The target is a bacterial nucleotidyltransferase, and the sequence used may be a single domain of it.

Target sequence: MNRRDVLSEIRNLKLPAGEYIVVGGAALAARGIRDTDDIDIVVTQSLFAELERAGWALKIRPNGKPGLHRGRVEAYLDVNCGDFERSTPWLLAHAELVDEIPVIDLETLARFKAGYGREKDVQDLRLIAKHLLMKDAAGEGAA

Starting binder sequence: SLTKEEAEKKIELMDELFDAFDEIVEEAAKEKGISKSKAERALYQFLREMFFYLAVNPRANPTLEEVLKRFFERLDQQ

Computed backbone of the complex, before any changes:
Amino acid sequence: MNRRDVLSEIRNLKLPAGEYIVVGGAALAARGIRDTDDIDIVVTQSLFAELERAGWALKIRPNGKPGLHRGRVEAYLDVNCGDFERSTPWLLAHAELVDEIPVIDLETLARFKAGYGREKDVQDLRLIAKHLLMKDAAGEGAA
Amino acid sequence: SLTKEEAEKKIELMDELFDAFDEIVEEAAKEKGISKSKAERALYQFLREMFFYLAVNPRANPTLEEVLKRFFERLDQQ
């Protein structure tokens, strides 16, 4: 899924404003940084319960925390699986809007990926760094 | 403020490190007398931290030599 696919799939879910934020590889795809195979979102407890009632399948994550999935979308109460943690209310309050879709900011995403300790995150951190460096260089003329 | 040329030089550094991954592992294993597997794991951990550092510190300007020196010094601490 590229940028268009990710944003379209999220819009089609018609999720309530202020109750979710796009994270993981989908946050990179939403910014055109790389494609993703799935869409990870962090949701409030209220939305989590609503999705479960709507028939999203419960799946216990390797860390013992609950998750919900439907198709390519996975919903979590948090992504605090490593050495860096942020509360879900904090993430929701600091979400960046990408075409009206709430998405985790790249600095916070980089901090999560650095904290996870996974080999696959090395490439993502490289891509984030490149994107931020090019954005900074392009934005120098925005004065 | 970061120029386009400065940003491109940093991107080239990250690309060189990523493209030279196997060569760095081979040299580390040989020089430090450790297994390739141990050197590989150490380099994955190091690059994750280095790319994170570059991602959140756009003013950081390490040279390739400085980065490789930091990696080999880190191996001595292990």
């Amino acid at each position: 899924m590229n940028r268009r696919d990710v944003l379209s799939e999220i819009r089609n879910l018609k999720l309530p404003a202020g109750e979710y934020i796009v994270v993981g590889g989908a946050a990179l795809a939403a910014r055109g940084i790389r494609d993703t195979d799935d869409i990870d979102i962090v949701v409030t407890q209220s939305l989590f319960a609503e999705l479960e009632r709507a028939g999203w399948a419960l799946k216990i994550r390797p860390n013992g925390k609950p998750g919900l999935h439907r198709g390519r979308v996975e919903a979590y109460l948090d992504v605090n699986c490593g050495d860096f943690e942020r509360s879900t209310p904090w993430l929701l309050a600091h979400a960046e809007l990408v075409d009206e879709i709430p998405v985790i900011d790249l600095e916070t995403l980089a901090r999560f990926k650095a904290g996870y300790g996974r080999e696959k995150d090395v490439q993502d951190l490289r891509l984030i760094a490149k994107h931020l460096l090019m954005k900074d260089a392009a934005g120098e003329g925005a004065a | 403020s970061l120029t386009k040329e400065e940003a491109e030089k940093k991107i080239e550094l990250m690309d060189e490190l990523f493209d030279a991954f196997d060569e760095i592992v081979e040299e580390a294993a040989k020089e430090k007398g450790i297994s390739k597997s141990k050197a590989e794991r150490a380099l994955y951990q190091f690059l994750r931290e280095m790319f994170f550092y570059l991602a959140v510190n756009p003013r950081a300007n390490p040279t390739l030599e400085e980065v490789l020196k930091r990696f080999f010094e880190r191996l001595d601490q292990q």

The structures and outcomes described here were all computed; none has been tested experimentally, and every effect is a model-based prediction.

The first candidate carried D15->L/F18->S/F52->Y. In this variant, the predicted bond with the target was weaker than in the starting design, the incumbent at this point. In the incumbent, D15 on helix 1 formed salt bridges with the target's R126 and K130, F18 on the same helix lay against Q123 and R126, and F52 on helix 2 covered A110, R111 and A114. No reliable placement was predicted for the three new side chains, so their contacts are unknown. Leucine has no charge to offer R126 and K130, which may have contributed, but the three mutations were not separated. The starting design was retained.

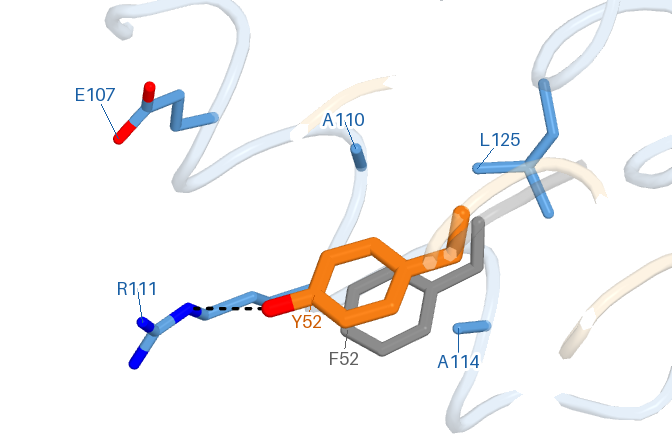
Close-up of F52->Y, with the old side chain in gray, the new one in orange and the target's E107, A110, R111, A114 and L125 in blue. Here and below, any dashes link polar atoms that lie close in one sampled model; the discussion ignores those that don't recur across predictions.

The next candidate carried M14->I alone. According to the prediction, this variant bound the target better than the incumbent. M14, on helix 1, had rested against the target's A129 and K130; I14 kept K130 and exchanged A129 for R126. Two neighbors also gained contacts, I11 with L133 and D15 with the side chain of K130, beyond its existing salt bridge. The shorter isoleucine may have let the helix sit more snugly here, although that is an inference. M14->I was carried forward.

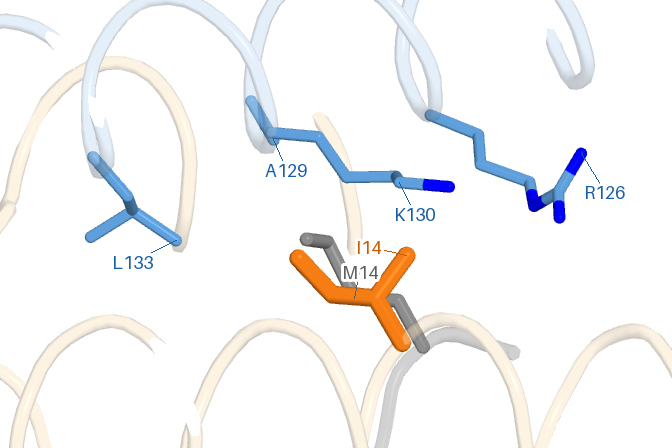
Close-up of M14->I beside the target's R126, A129, K130 and L133.

I14->V/Y44->S/F51->Y was then introduced into the incumbent, and the model predicted a loss in binding to the target. V14 touched the same two target residues as I14, R126 and K130, and Y51 on helix 2 kept all the contacts of F51, with V122, L125 and R126. The visible change was at position 44, also on helix 2, where tyrosine had met E119 and V122 but serine met only E119. The binder's R48 also lost its contact with A114. Serine is probably too small to cover V122, though the other two mutations cannot be cleared of blame. The incumbent was unchanged.

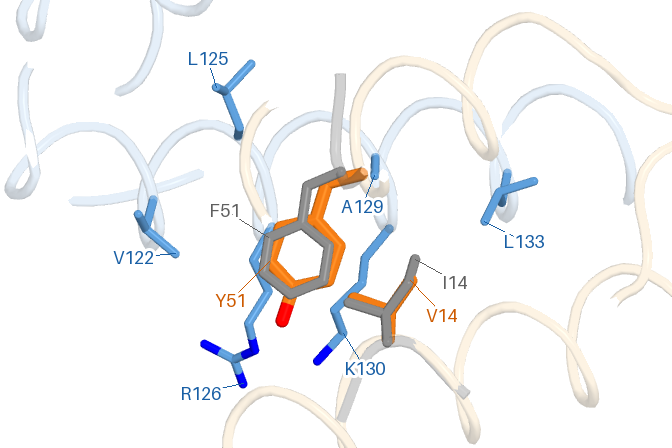
Close-up of F51->Y and I14->V beside the target's V122, L125, R126, A129, K130 and L133.

The following candidate combined L2->E and I11->L. With these mutations, predicted binding weakened greatly. L2, in the loop before helix 1, had touched the target's D136 and hydrogen-bonded to it through its own backbone, while I11 on helix 1 had nestled among K130, L133 and M134. The model gave no trustworthy position for either replacement. A glutamate at position 2 would bring negative charge toward the acidic D136, a plausible source of repulsion, but the pair was tested only together. Neither mutation was kept.

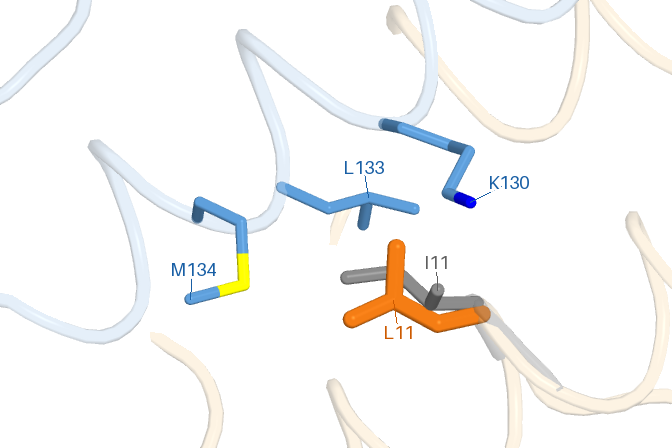
Close-up of I11->L beside the target's K130, L133 and M134.

F52->L was tested next, by itself. When this mutation was made in the binder, predicted binding to the target went up by a large margin. F52, on helix 2, had covered the target's A110, R111 and A114; L52 touched only A110 and R111. The contacts therefore do not explain the gain, since one was lost and none appeared. A possible reading is that phenylalanine was bulkier than this site prefers. L52 became part of the incumbent.

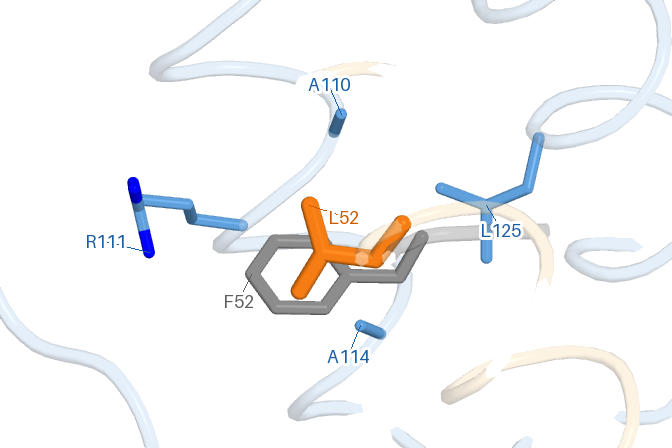
Close-up of F52->L beside the target's A110, R111, A114 and L125.

The same position was then changed again, with L52->V. In this variant, the predicted bond with the target was much weaker than in the incumbent. V52 still met A110 and picked up L125, but it no longer reached R111. Elsewhere, the binder's E40 moved away from the target's E119, which should have eased a clash of like charges, yet the prediction still fell sharply. Valine is one carbon shorter than leucine, and that lost reach is a likely part of the cause. L52 stayed.

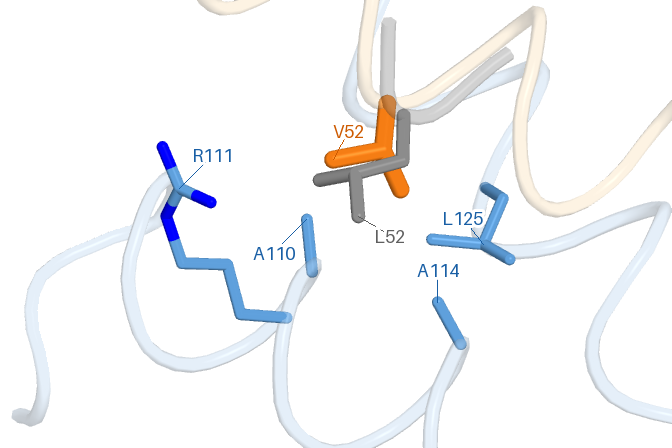
Close-up of L52->V beside the target's A110, R111, A114 and L125.

The next candidate carried D15->E/A29->V. According to the prediction, this variant bound the target better than the incumbent. On helix 1, E15 preserved the salt bridges of D15 with R126 and K130, and its side chain now lay along both residues rather than K130 alone. Position 29, farther along the helix, had no steady target contact before or after. Other changes accompanied the pair: I14 reached A129, R48 touched R118 and hydrogen-bonded to its backbone, and E40 was no longer close to E119. Glutamate's extra length may have helped it span the two basic residues, but the contribution of A29->V was not isolated. Both mutations were carried forward.

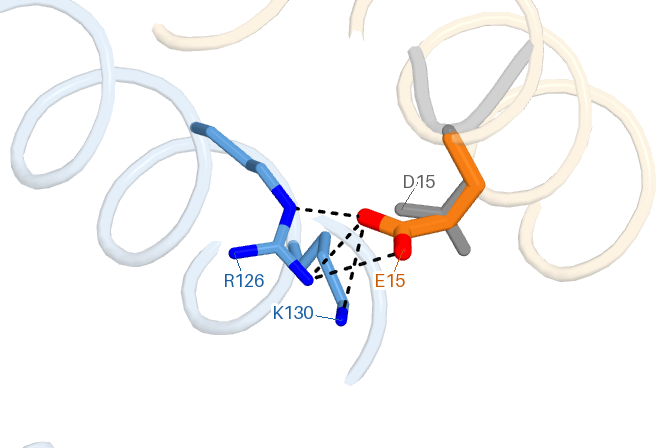
Close-up of D15->E beside the target's R126 and K130.

K9->R, on helix 1, followed as a single mutation. Introduced into the incumbent, it was predicted to produce no net change in binding to the target. Neither lysine nor arginine had a steady contact with the target at this position, and both are positively charged, so an indifferent result is unsurprising. K9 was retained.

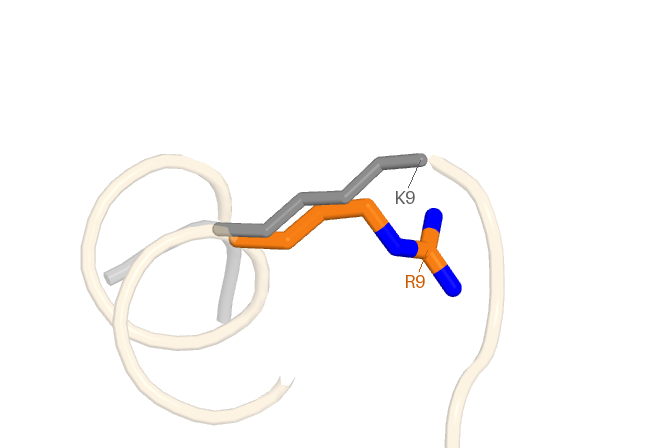
Close-up of K9->R, with no target residue close enough to be drawn.

The next candidate carried V56->L, near the end of helix 2. With this mutation, predicted binding held steady. V56 had touched the target's E107; L56 kept that contact and extended to R111, as its greater length would allow. Meanwhile R48 lost its contact with R118. The gain and the loss may have offset each other. V56 remained in the incumbent.

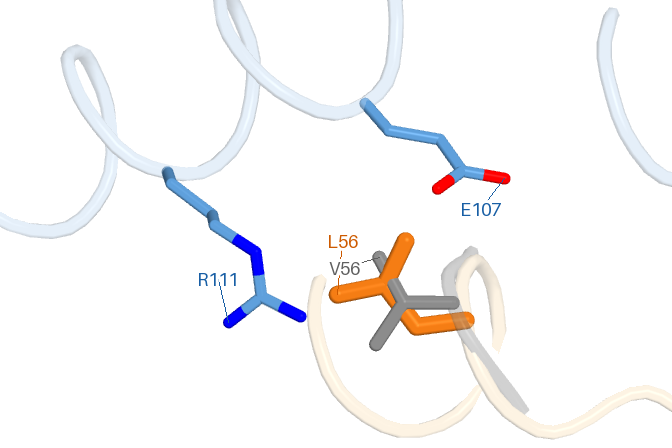
Close-up of V56->L beside the target's E107 and R111.

E15->Y/Y44->I came next. When these mutations were made in the binder, predicted binding to the target went down by a large margin. E15 had formed salt bridges with R126 and K130, and Y44 had lain against E119 and V122. No dependable pose was predicted for either replacement. Tyrosine carries no negative charge with which to keep the salt bridges, a probable factor, but Y44->I was introduced at the same time. The incumbent kept both original residues.

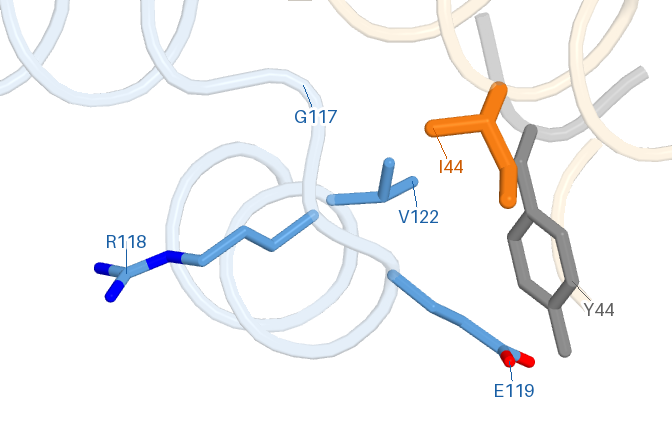
Close-up of Y44->I beside the target's G117, R118, E119 and V122.

Another candidate combined K4->V, I11->M and F51->H. In this variant, the predicted bond with the target was much weaker than in the incumbent. K4, early in helix 1, had made only slight contact with A137. I11 had been in fuller contact with K130, L133 and M134, and F51 with V122, L125 and R126. The new side chains could not be placed with confidence. Histidine is more polar than phenylalanine and probably suits the nonpolar V122 and L125 less well, yet the loss cannot be divided among the three mutations. None was adopted.

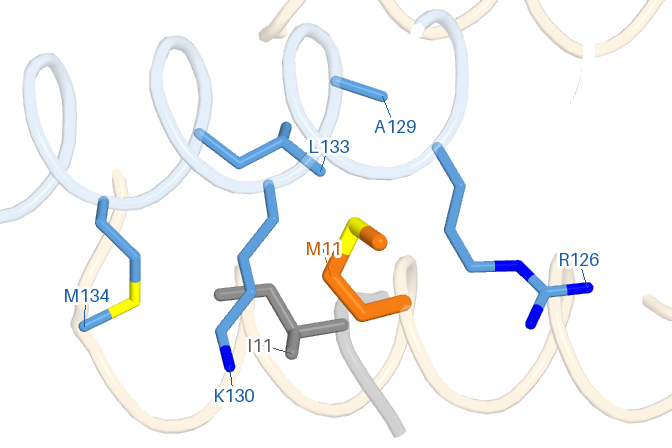
Close-up of I11->M beside the target's R126, A129, K130, L133 and M134.

The candidate after that carried E15->H/R48->I. According to the prediction, this variant bound the target far worse than the incumbent. H15 only grazed R126 and K130, and the salt bridges were gone. On helix 2, I48 still met G117, V122 and L125 and added A114, but it lost R118 along with the side-chain hydrogen bond to that residue's backbone. Y44 gained a hydrogen bond to E119, while I14 lost A129 and L52 lost A114. The missing polar and charged interactions probably outweighed the new contacts, though the two mutations were not tested apart. E15 and R48 stayed.

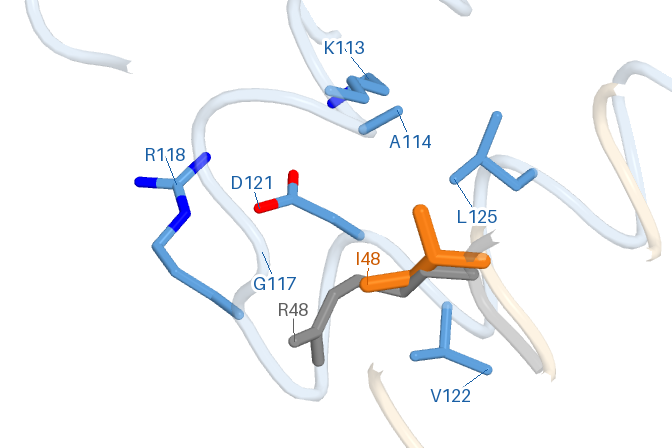
Close-up of R48->I beside the target's K113, A114, G117, R118, D121, V122 and L125.

Y44->W was tested alone. Introduced into the incumbent, it was predicted to produce no net change in binding to the target. W44 kept the contacts with E119 and V122, added Q123, and formed a hydrogen bond to E119. R48 gained A114 but lost G117, and the binder's F18 and L47 both lost V122. Tryptophan, like tyrosine, is a large aromatic with a polar group, which may be why it served equally well. Y44 was kept.

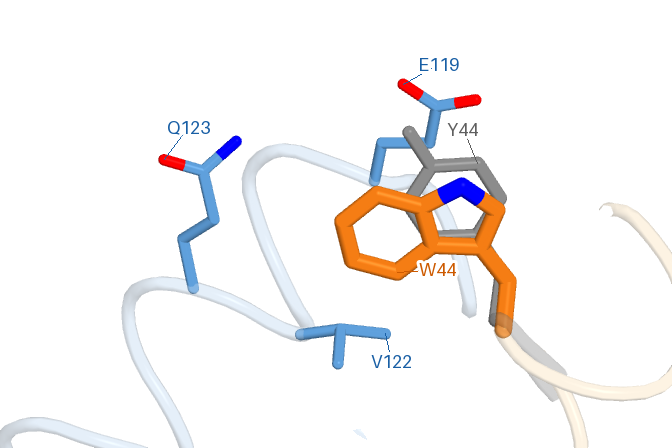
Close-up of Y44->W beside the target's E119, V122 and Q123.

L52->F then returned position 52 to the residue of the starting design. With this mutation, predicted binding weakened greatly. F52 touched A110 and R111 but not A114, which L52 had reached in the incumbent. Losses also appeared nearby: I14 left A129, and R48 gave up both its contact with R118 and its hydrogen bond to that residue's backbone. The larger, more rigid ring may have disturbed the fit around it. L52 was retained.

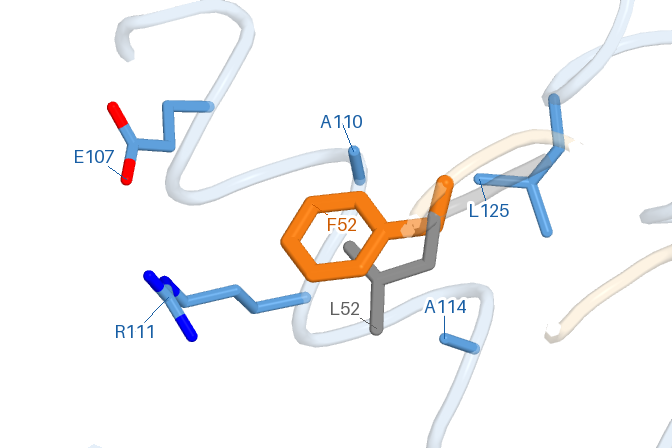
Close-up of L52->F beside the target's E107, A110, R111, A114 and L125.

The next candidate carried I11->W/L52->G/V56->D. When these mutations were made in the binder, predicted binding to the target went down by a large margin. The incumbent's I11 had touched K130, L133 and M134, its L52 had covered A110, R111 and A114, and its V56 had met E107. All three replacements lacked a reliable predicted position. Glycine has no side chain with which to replace leucine's contacts, a likely contributor, but the loss cannot be assigned to one mutation. The incumbent stood.

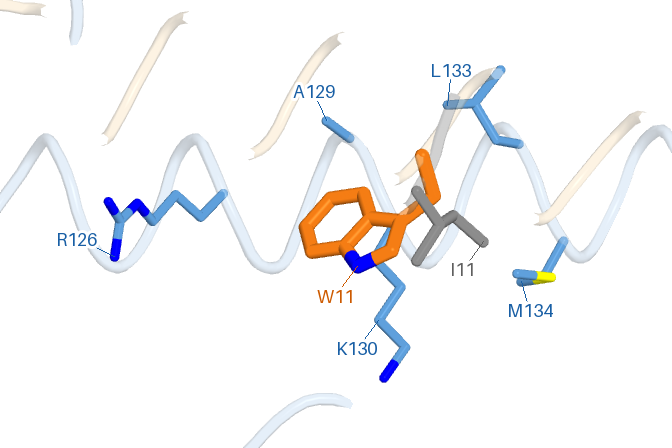
Close-up of I11->W beside the target's R126, A129, K130, L133 and M134.

F18->N/A55->G/V56->L was then made in the incumbent. In this variant, the predicted bond with the target was stronger than before. N18 gave up V122 but kept R126 and formed a hydrogen bond to Q123, in keeping with its polar side chain. G55, on helix 2, only skimmed A129 and L132, where A55 had rested against A129. L56 met both E107 and R111. R48 gained a hydrogen bond to the backbone of G117; L52 exchanged A114 for L125, and I14 lost A129. Because V56->L alone had been neutral, the gain probably depended on the other mutations or on the combination. All three were carried forward.

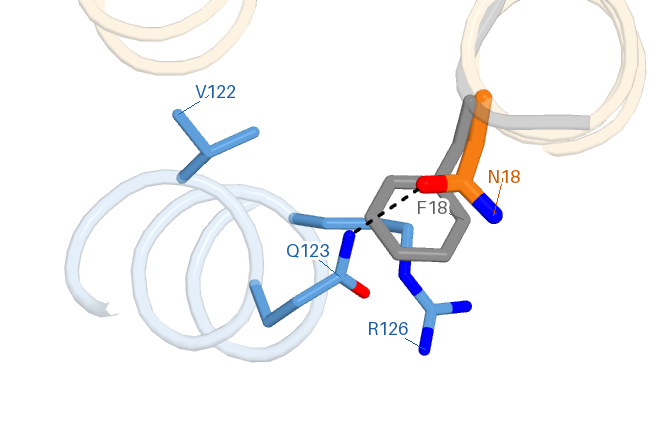
Close-up of F18->N beside the target's V122, Q123 and R126.

This was the best design overall, predicted to bind far more strongly than the starting one. It combined M14->I, D15->E, F18->N, A29->V, F52->L, A55->G and V56->L.

Final binder sequence: SLTKEEAEKKIELIEELNDAFDEIVEEAVKEKGISKSKAERALYQFLREMFLYLGLNPRANPTLEEVLKRFFERLDQQ

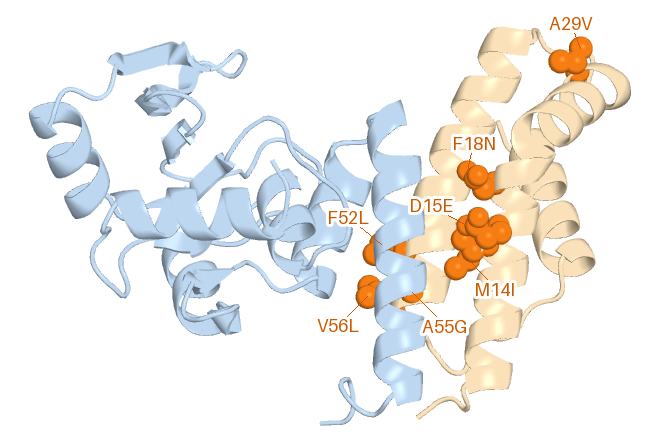
The whole final complex, with the target in pale blue, the binder in pale orange and the side chains that differ from the start as orange spheres.

For this target, the predictions favored two binder helices with distinct tasks. Position 52 gave the clearest lesson: leucine suited the surface around A110 and R111, while valine and phenylalanine, each tested alone, were much worse. On helix 1, position 15 called for an acid facing R126 and K130; every candidate that removed the charge lost, though always alongside other mutations. Isoleucine was preferred to methionine at position 14, and at position 11 it was never replaced without a loss, again only in combinations.

On helix 2, position 44 favored a large aromatic beside E119 and V122, with tyrosine and tryptophan equivalent. Phenylalanine at 51 and arginine at 48 were worth keeping, the first for V122 and L125, the second for the backbone of G117 and R118, although their replacements were never isolated. Asparagine at 18, glycine at 55 and leucine at 56 were favored as a set. The predictions advised against adding negative charge near D136 or E107, a caution that rests on combined mutations, and suggested little return from position 9, which had no steady contact with the target.